# Nanobody design against the RsbRD N-terminal domain

The target is the RsbT co-antagonist protein RsbRD N-terminal domain-containing protein from Desulfovibrionales.

Target sequence: MELQKFLTDNHHAICAQWAEAIIKTYPEEGAKFFSGSSNQFANPVGHTFRNNVERIYKILLSQADVAECSTDLDGILRIRAVQGFAPSVALSFLPALKEIVRRQLEKAYPAEQPDSMLYDWNTRVDRLTMLGFDLYMNCRELLWKQKANQLYSRTHKLLERANLLKDEEVAG

Starting nanobody, numbered sequentially along the chain: EVQLVESGGGLVQAGESLRLSCAASGSILLFLYVGWYRQPPGKQREGVAAILLDGSLIYAESVKGRFAISKANAKNTVYLQMNSLRPEDTAVYYCKVIRGMRSYWGQGTQVTVSS

Structure prediction before any mutation:
């Protein structure tokens, strides 16, 4: 199958563009911050984006269920959830993979019609996008739960301190 | 703005242990990354250990099996347990966090390991 070979042979270029699609959702200062070195200690967030999209891509190329992407996709989406992106922005890199692959095919085979080759691939990417919605919403729910628990704990401590530090004023 | 205060450094003999602490001025749940770095005398700063947002741990090869990074979310504190110290572990140790789109560094704590 020519598509499978194309996707395998071009995996480095496609994954580099895919990670860049995540980075491009940031304003200029954030894009520069995450675009640096591939070293994990120097650029841990950029490293996660690049490393995880490579692992997700390999799963998409296999016959495995898209659900196998959950751990790697969750790693990206936790970062985006903590950063507070709207879901449409946080997840936008997932459907972007369809356009990345289409453009790469058009470059390689300009006389062919790539859309007929890409139906099954695009269907897998759509399923990945739906998984992403579920994972992102779960990340947001966990963050809200943690924030609510922290607020409850702080408020409870402040009320206890006020009661414990509330000395009876000497008749003054 | 995030303030980081390291403590626990000092002078020890080879084979001994030290525990470094890094207290953060805000909730470490919002940090995308927390890590320890070191700068040996006359050398560039290098990564030592880190905790990623998903809880996974990374270590430099030179410290695997000897150092352990951990955190206490309730105390907003990151720890580096350093066992079986060697003279080559001598360095200024720095805590680093990433919040938003910025890195924040502590001022560092000196660790000196004598033979």
């Amino acid at each position: 199958m020519e598509l499978q070979k194309f996707l395998t042979d071009n995996h480095h270029a496609i994954c580099a563009q895919w990670a860049e699609a995540i980075i491009k959702t940031y304003p200029e200062e954030g894009a520069k911050f995450f675009s640096g070195s591939s070293n994990q200690f120097a650029n841990p967030v950029g490293h996660t984006f690049r490393n995880n999209v490579e692992r997700i891509y390999k799963i998409l190329l296999s016959q495995a269920d898209v659900a196998e992407c959950s751990t790697d996709l969750d790693g990206i989406l936790r970062i985006r959830a903590v950063q507070g992106f709207a879901p449409s922005v946080a997840l936008s890199f997932l459907p972007a993979l369809k356009e990345i692959v289409r453009r790469q095919l058009e470059k390689a085979y300009p006389a062919e019609q790539p859309d007929s080759m890409l139906y099954d691939w695009n269907t897998r990417v759509d399923r990945l996008t739906m998984l992403g919605f579920d994972l992102y919403m779960n990340c947001r729910e966990l963050l809200w739960k943690q924030k609510a628990n922290q607020l409850y704990s702080r408020t409870h401590k402040l009320l206890e301190r006020a009661n414990l530090l509330k000395d009876e004023e000497v008749a003054g | 703005e995030v303030q980081l205060v390291e403590s626990g450094g000092g002078l020890v003999q080879a084979g001994e242990s030290l525990r470094l602490s890094c207290a953060a001025s805000g909730s470490i749940l919002l940090f995308l990354y927390v890590g320890w770095y070191r700068q040996p005398p006359g050398k560039q700063r290098e990564g030592v250990a880190a905790i990623l947002l998903d809880g996974s741990l990374i270590y430099a090869e030179s410290v695997k099996g000897r150092f352990a990074i951990s955190k206490a979310n309730a105390k907003n504190t990151v720890y580096l347990q350093m066992n079986s110290l060697r003279p080559e572990d001598t360095a200024v140790y720095y805590c680093k966090v990433i919040r938003g789109m910025r890195s924040y560094w502590g001022q560092g704590t000196q660790v000196t390991v004598s033979s």

All structures and binding effects described here come from computation rather than measurement.

## Y33D

Y33D is far inferior to the starting design by the score. The binder's Y33, in CDR1, packs against target P44, whereas the aspartate version yields no reliable model of the complex. A short, charged side chain is probably a poor substitute for an aromatic ring against a nonpolar proline.

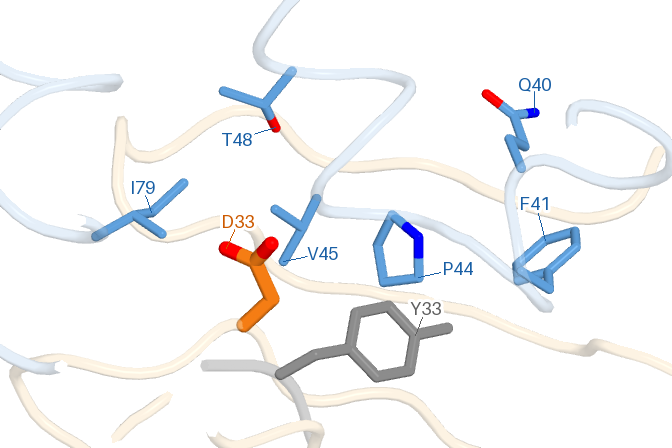
Y33D near target F41, P44 and V45, with the old side chain in gray, the new one in orange and target residues in blue. In every panel, a dashed line is a polar contact in that particular model; the text goes by what most predictions agree on, which may be fewer bonds.

## Y59F and I98L

The candidate carrying Y59F and I98L scores as inferior to the incumbent, still the starting design. CDR2 position 59 only grazes target F41, with or without its hydroxyl. In CDR3, I98 rests on target F33 and P44, while leucine merely brushes V45. That lost packing is the likelier cause, although the mutations are not tested separately.

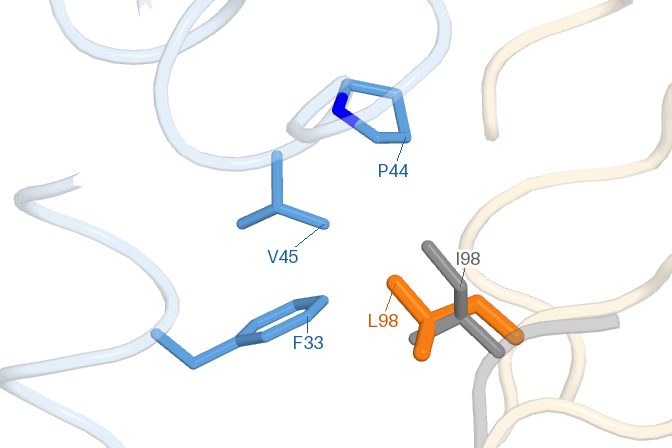
I98L beside target F33, P44 and V45.

## I98S, M101Y and R102A

Together, the CDR3 mutations I98S, M101Y and R102A are inferior by the score. The small, polar serine gives up isoleucine's packing on target F33 and P44. Tyrosine keeps methionine's contacts with target Y26, P27, G30 and F34 but loses E29, and position 102 remains marginal. Position 98 again falls under suspicion.

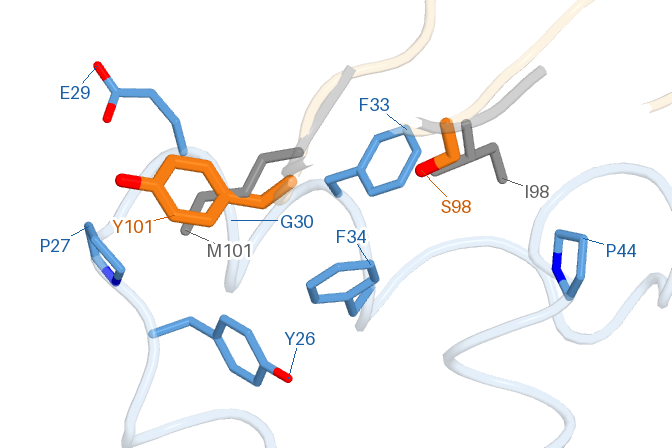
M101Y and I98S among target Y26, P27, F33, F34 and P44.

## D54F

By the score, D54F is inferior to the incumbent. The CDR2 aspartate scarcely reaches target R78, while phenylalanine packs against it, so added contact alone is no guarantee of improvement. A negative charge may suit the arginine's surroundings better than a ring does.

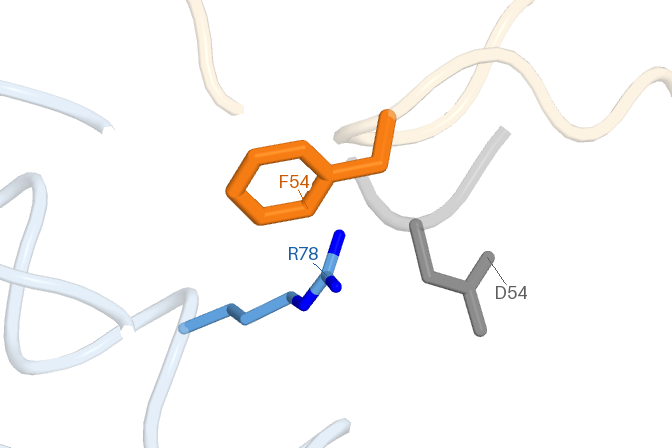
D54F next to target R78.

## L29N, M101R and S103F

Combining L29N, M101R and S103F gives a far inferior score. In the incumbent, L29 of CDR1 meets target Q150, M101 lies along the stretch from target Y26 to F34, and S103 of CDR3 sits against target F33. The candidate cannot be placed on the target with confidence. Charge at 101 or crowding at 103 could be responsible.

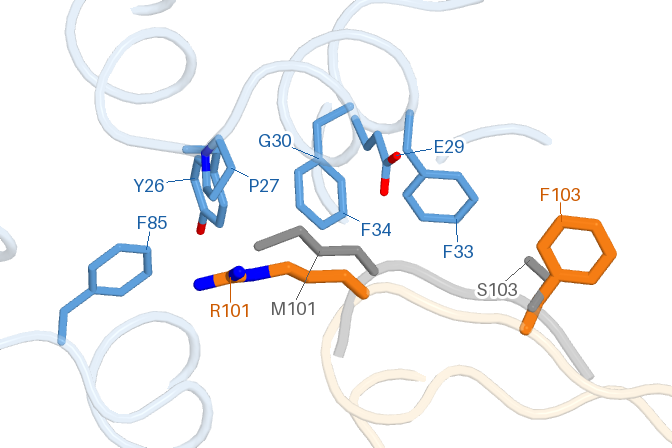
M101R and S103F near target Y26, P27, F33 and F34.

## L29N and I58L

L29N with I58L is level with the incumbent by the score, and is not retained. Asparagine leaves target Q150 and just brushes Q146, while leucine at CDR2 position 58 preserves the packing on target Q40 and F41. The binder's M101 trades target G30 and F34 for F85. This tolerance suggests that L29N alone does not explain the previous result.

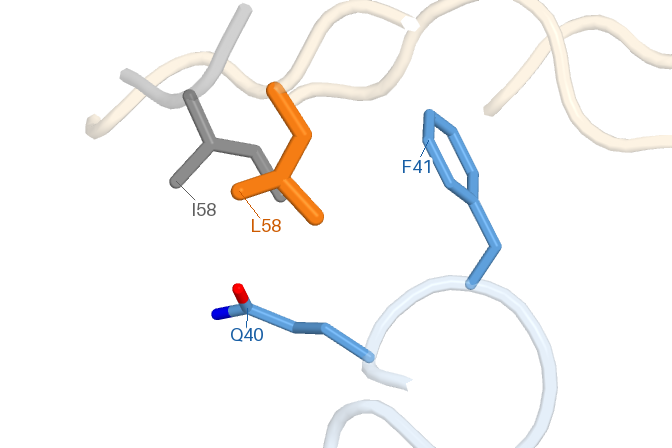
I58L alongside target Q40 and F41.

## L53F and M101V

The score rates L53F with M101V as inferior. In CDR2, L53 packs on target R78, I79 and V82; phenylalanine keeps I79 but shifts toward P44, V45 and T48, and the binder's L32 loses target V45. The short valine at 101 retains only target Y26 and F34. Either an oversized residue at 53 or an undersized one at 101 could account for the decline.

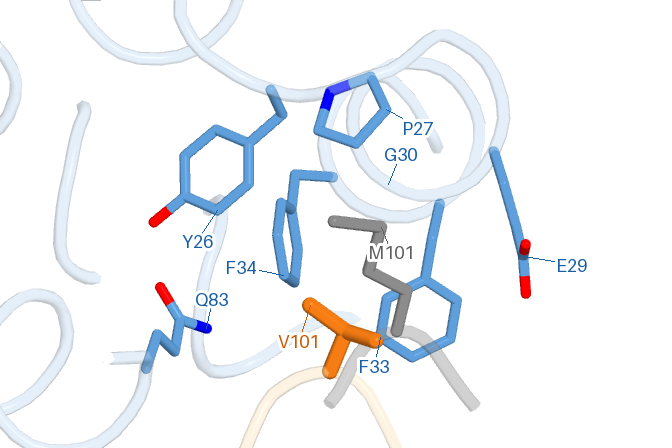
M101V near target Y26, P27, G30 and F34.

## Y33F and M101F

Y33F with M101F is superior by the score and becomes the incumbent. Position 33 still packs on target P44, and position 101 on target Y26, P27, E29, G30 and F34. These unchanged contacts do not explain the gain, though a rigid, nonpolar ring is a plausible match for proline and aromatic surfaces.

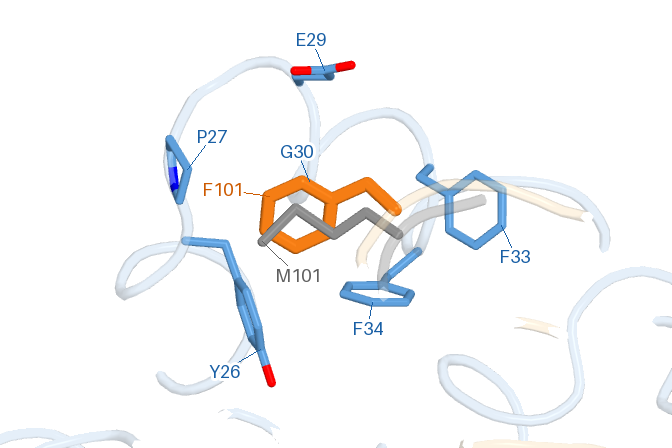
M101F with target Y26, P27, E29, G30, F33 and F34.

## F33I and R102D

Adding F33I and R102D makes the design far inferior by the score. Isoleucine still meets target P44, and D102 forms a salt bridge with target K32, where arginine only skimmed target F33. Elsewhere, the binder's L32, I98 and F101 lose target V45, P44 and F34, respectively. The new ion pair apparently cannot offset this wider loosening.

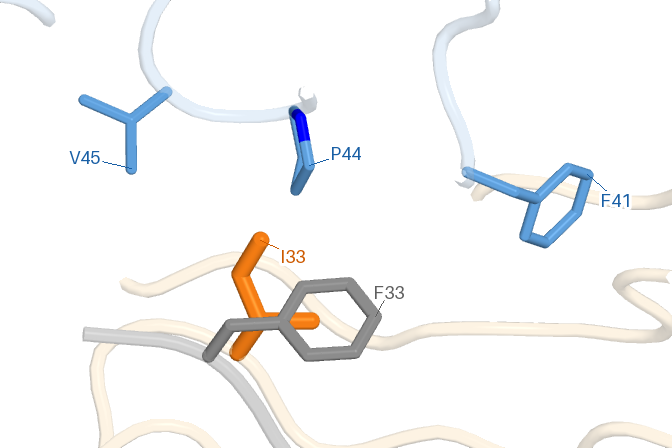
Binder mutation F33I near target F41, P44 and V45.

## K96W

K96W scores as superior and is carried forward. The CDR3 lysine hardly contacts target F41 and A42, whereas tryptophan packs on target F33 and P44. The loop's other contacts change too: G100 gains a backbone hydrogen bond to target Q83, and F101 gains target Q83 and F85 while losing F34. This lone mutation earns the credit, probably by covering a nonpolar patch that lysine leaves unused.

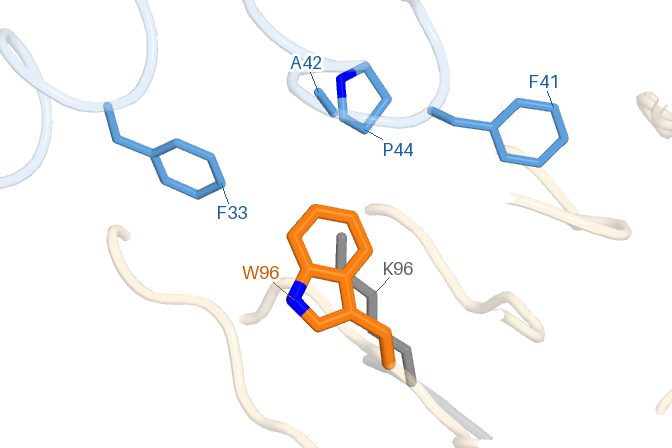
K96W among target F33, F41, A42 and P44.

## L30I, L32I and F33W

With L30I, L32I and F33W, all in CDR1, the candidate is superior by the score and replaces the incumbent. I30 packs on target V82, which leucine only grazed. I32 keeps target I79, V82 and Q83 but releases V45. The larger ring of W33 extends from target P44 to Q40 and F41. Broader coverage may explain the gain, but individual contributions are unresolved.

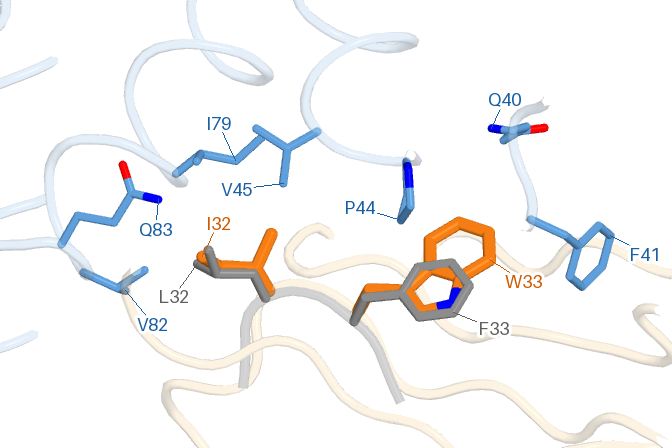
L32I and F33W with target Q40, F41, P44, I79, V82 and Q83.

## F101L

The score finds F101L comparable to the incumbent, which stays. Leucine maintains contact with target Y26, P27 and Q83 and exchanges F85 for F34. In this background, a sizeable hydrophobic side chain seems sufficient without an aromatic ring.

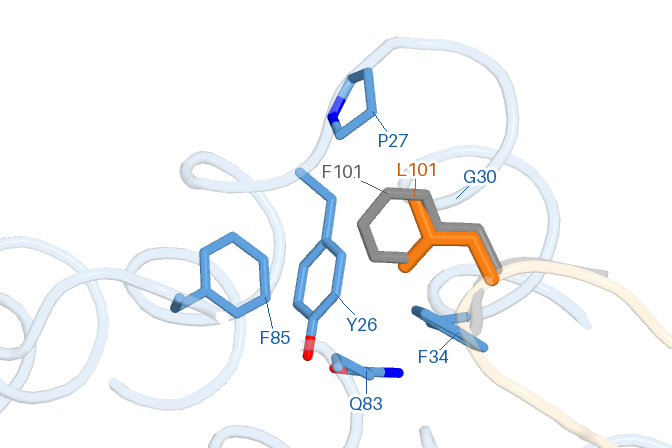
F101L among target Y26, P27, F34, Q83 and F85.

## W33F, D54L and F101Y

W33F, D54L and F101Y make a candidate that is inferior by the score. The smaller ring at 33 loses target Q40. Leucine at 54 adds target G75 but removes the negative charge beside R78, against which the incumbent's aspartate now packs. Y101 leaves target Y26, Q83 and F85 for E29, G30 and F34. Any of these changes could contribute.

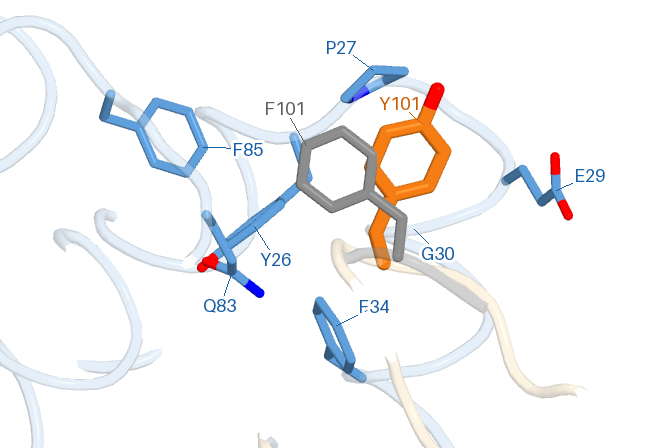
F101Y near target Y26, P27, E29, F34, Q83 and F85.

## A50V

A50V alone is far inferior by the score. The CDR2 alanine lies at the edge of contact with target F41, and valine packs directly against it. Since the binder's W33, Y37 and I58 already surround that ring, the extra bulk may crowd a well-filled site.

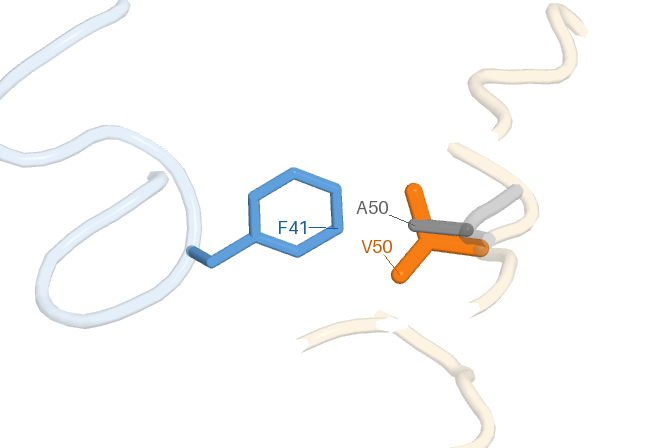
A50V beside target F41.

## W96I and G100P

For W96I with G100P, the score is far inferior, and no dependable binding arrangement emerges. Isoleucine removes the ring that covers target F33 and P44. Proline restricts the backbone and lacks an amide hydrogen, so it may disturb the loop shape that lets G100 hydrogen-bond to target Q83. Either change might suffice.

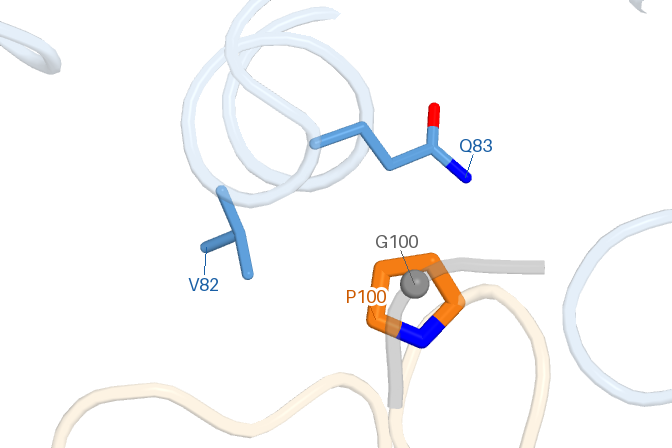
G100P near target V82 and Q83.

## What the target wants from a binder

The best design carries L30I, L32I, Y33W, K96W and M101F. It is far superior to the start by the score, and its interface is predicted with confidence.

Final sequence: EVQLVESGGGLVQAGESLRLSCAASGSILIFIWVGWYRQPPGKQREGVAAILLDGSLIYAESVKGRFAISKANAKNTVYLQMNSLRPEDTAVYYCWVIRGFRSYWGQGTQVTVSS

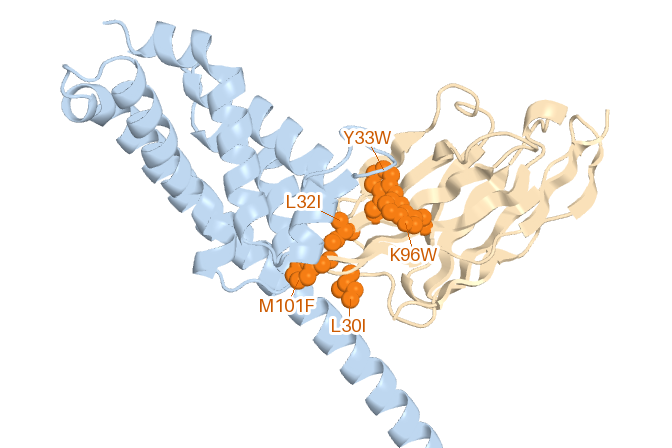
The final complex, with the target in pale blue, the binder in pale orange and side chains that differ from the start as orange spheres.

The predictions favor large aromatic side chains at binder positions 33 and 96, covering target F33, F41 and P44, with isoleucine at 98 alongside. Target F41 also meets the binder's I58, where leucine seems tolerated, and framework Y37, which hydrogen-bonds to its backbone. Aliphatic residues at binder positions 30, 32 and 53 suit the helical surface around target I79 and V82, and phenylalanine or leucine at 101 suits target Y26 and P27.

The modelled polar contacts worth preserving pair binder G100 with target Q83, D54 with target R78, and R102, through a salt bridge, with target E29.

The predictions argue most directly against aspartate at binder position 33, phenylalanine at 54 and added bulk at 50. On the weaker evidence of combined mutations, they also disfavor isoleucine at 33 or 96, phenylalanine at 53, leucine or serine at 98, proline at 100, and short, polar or charged side chains at 101.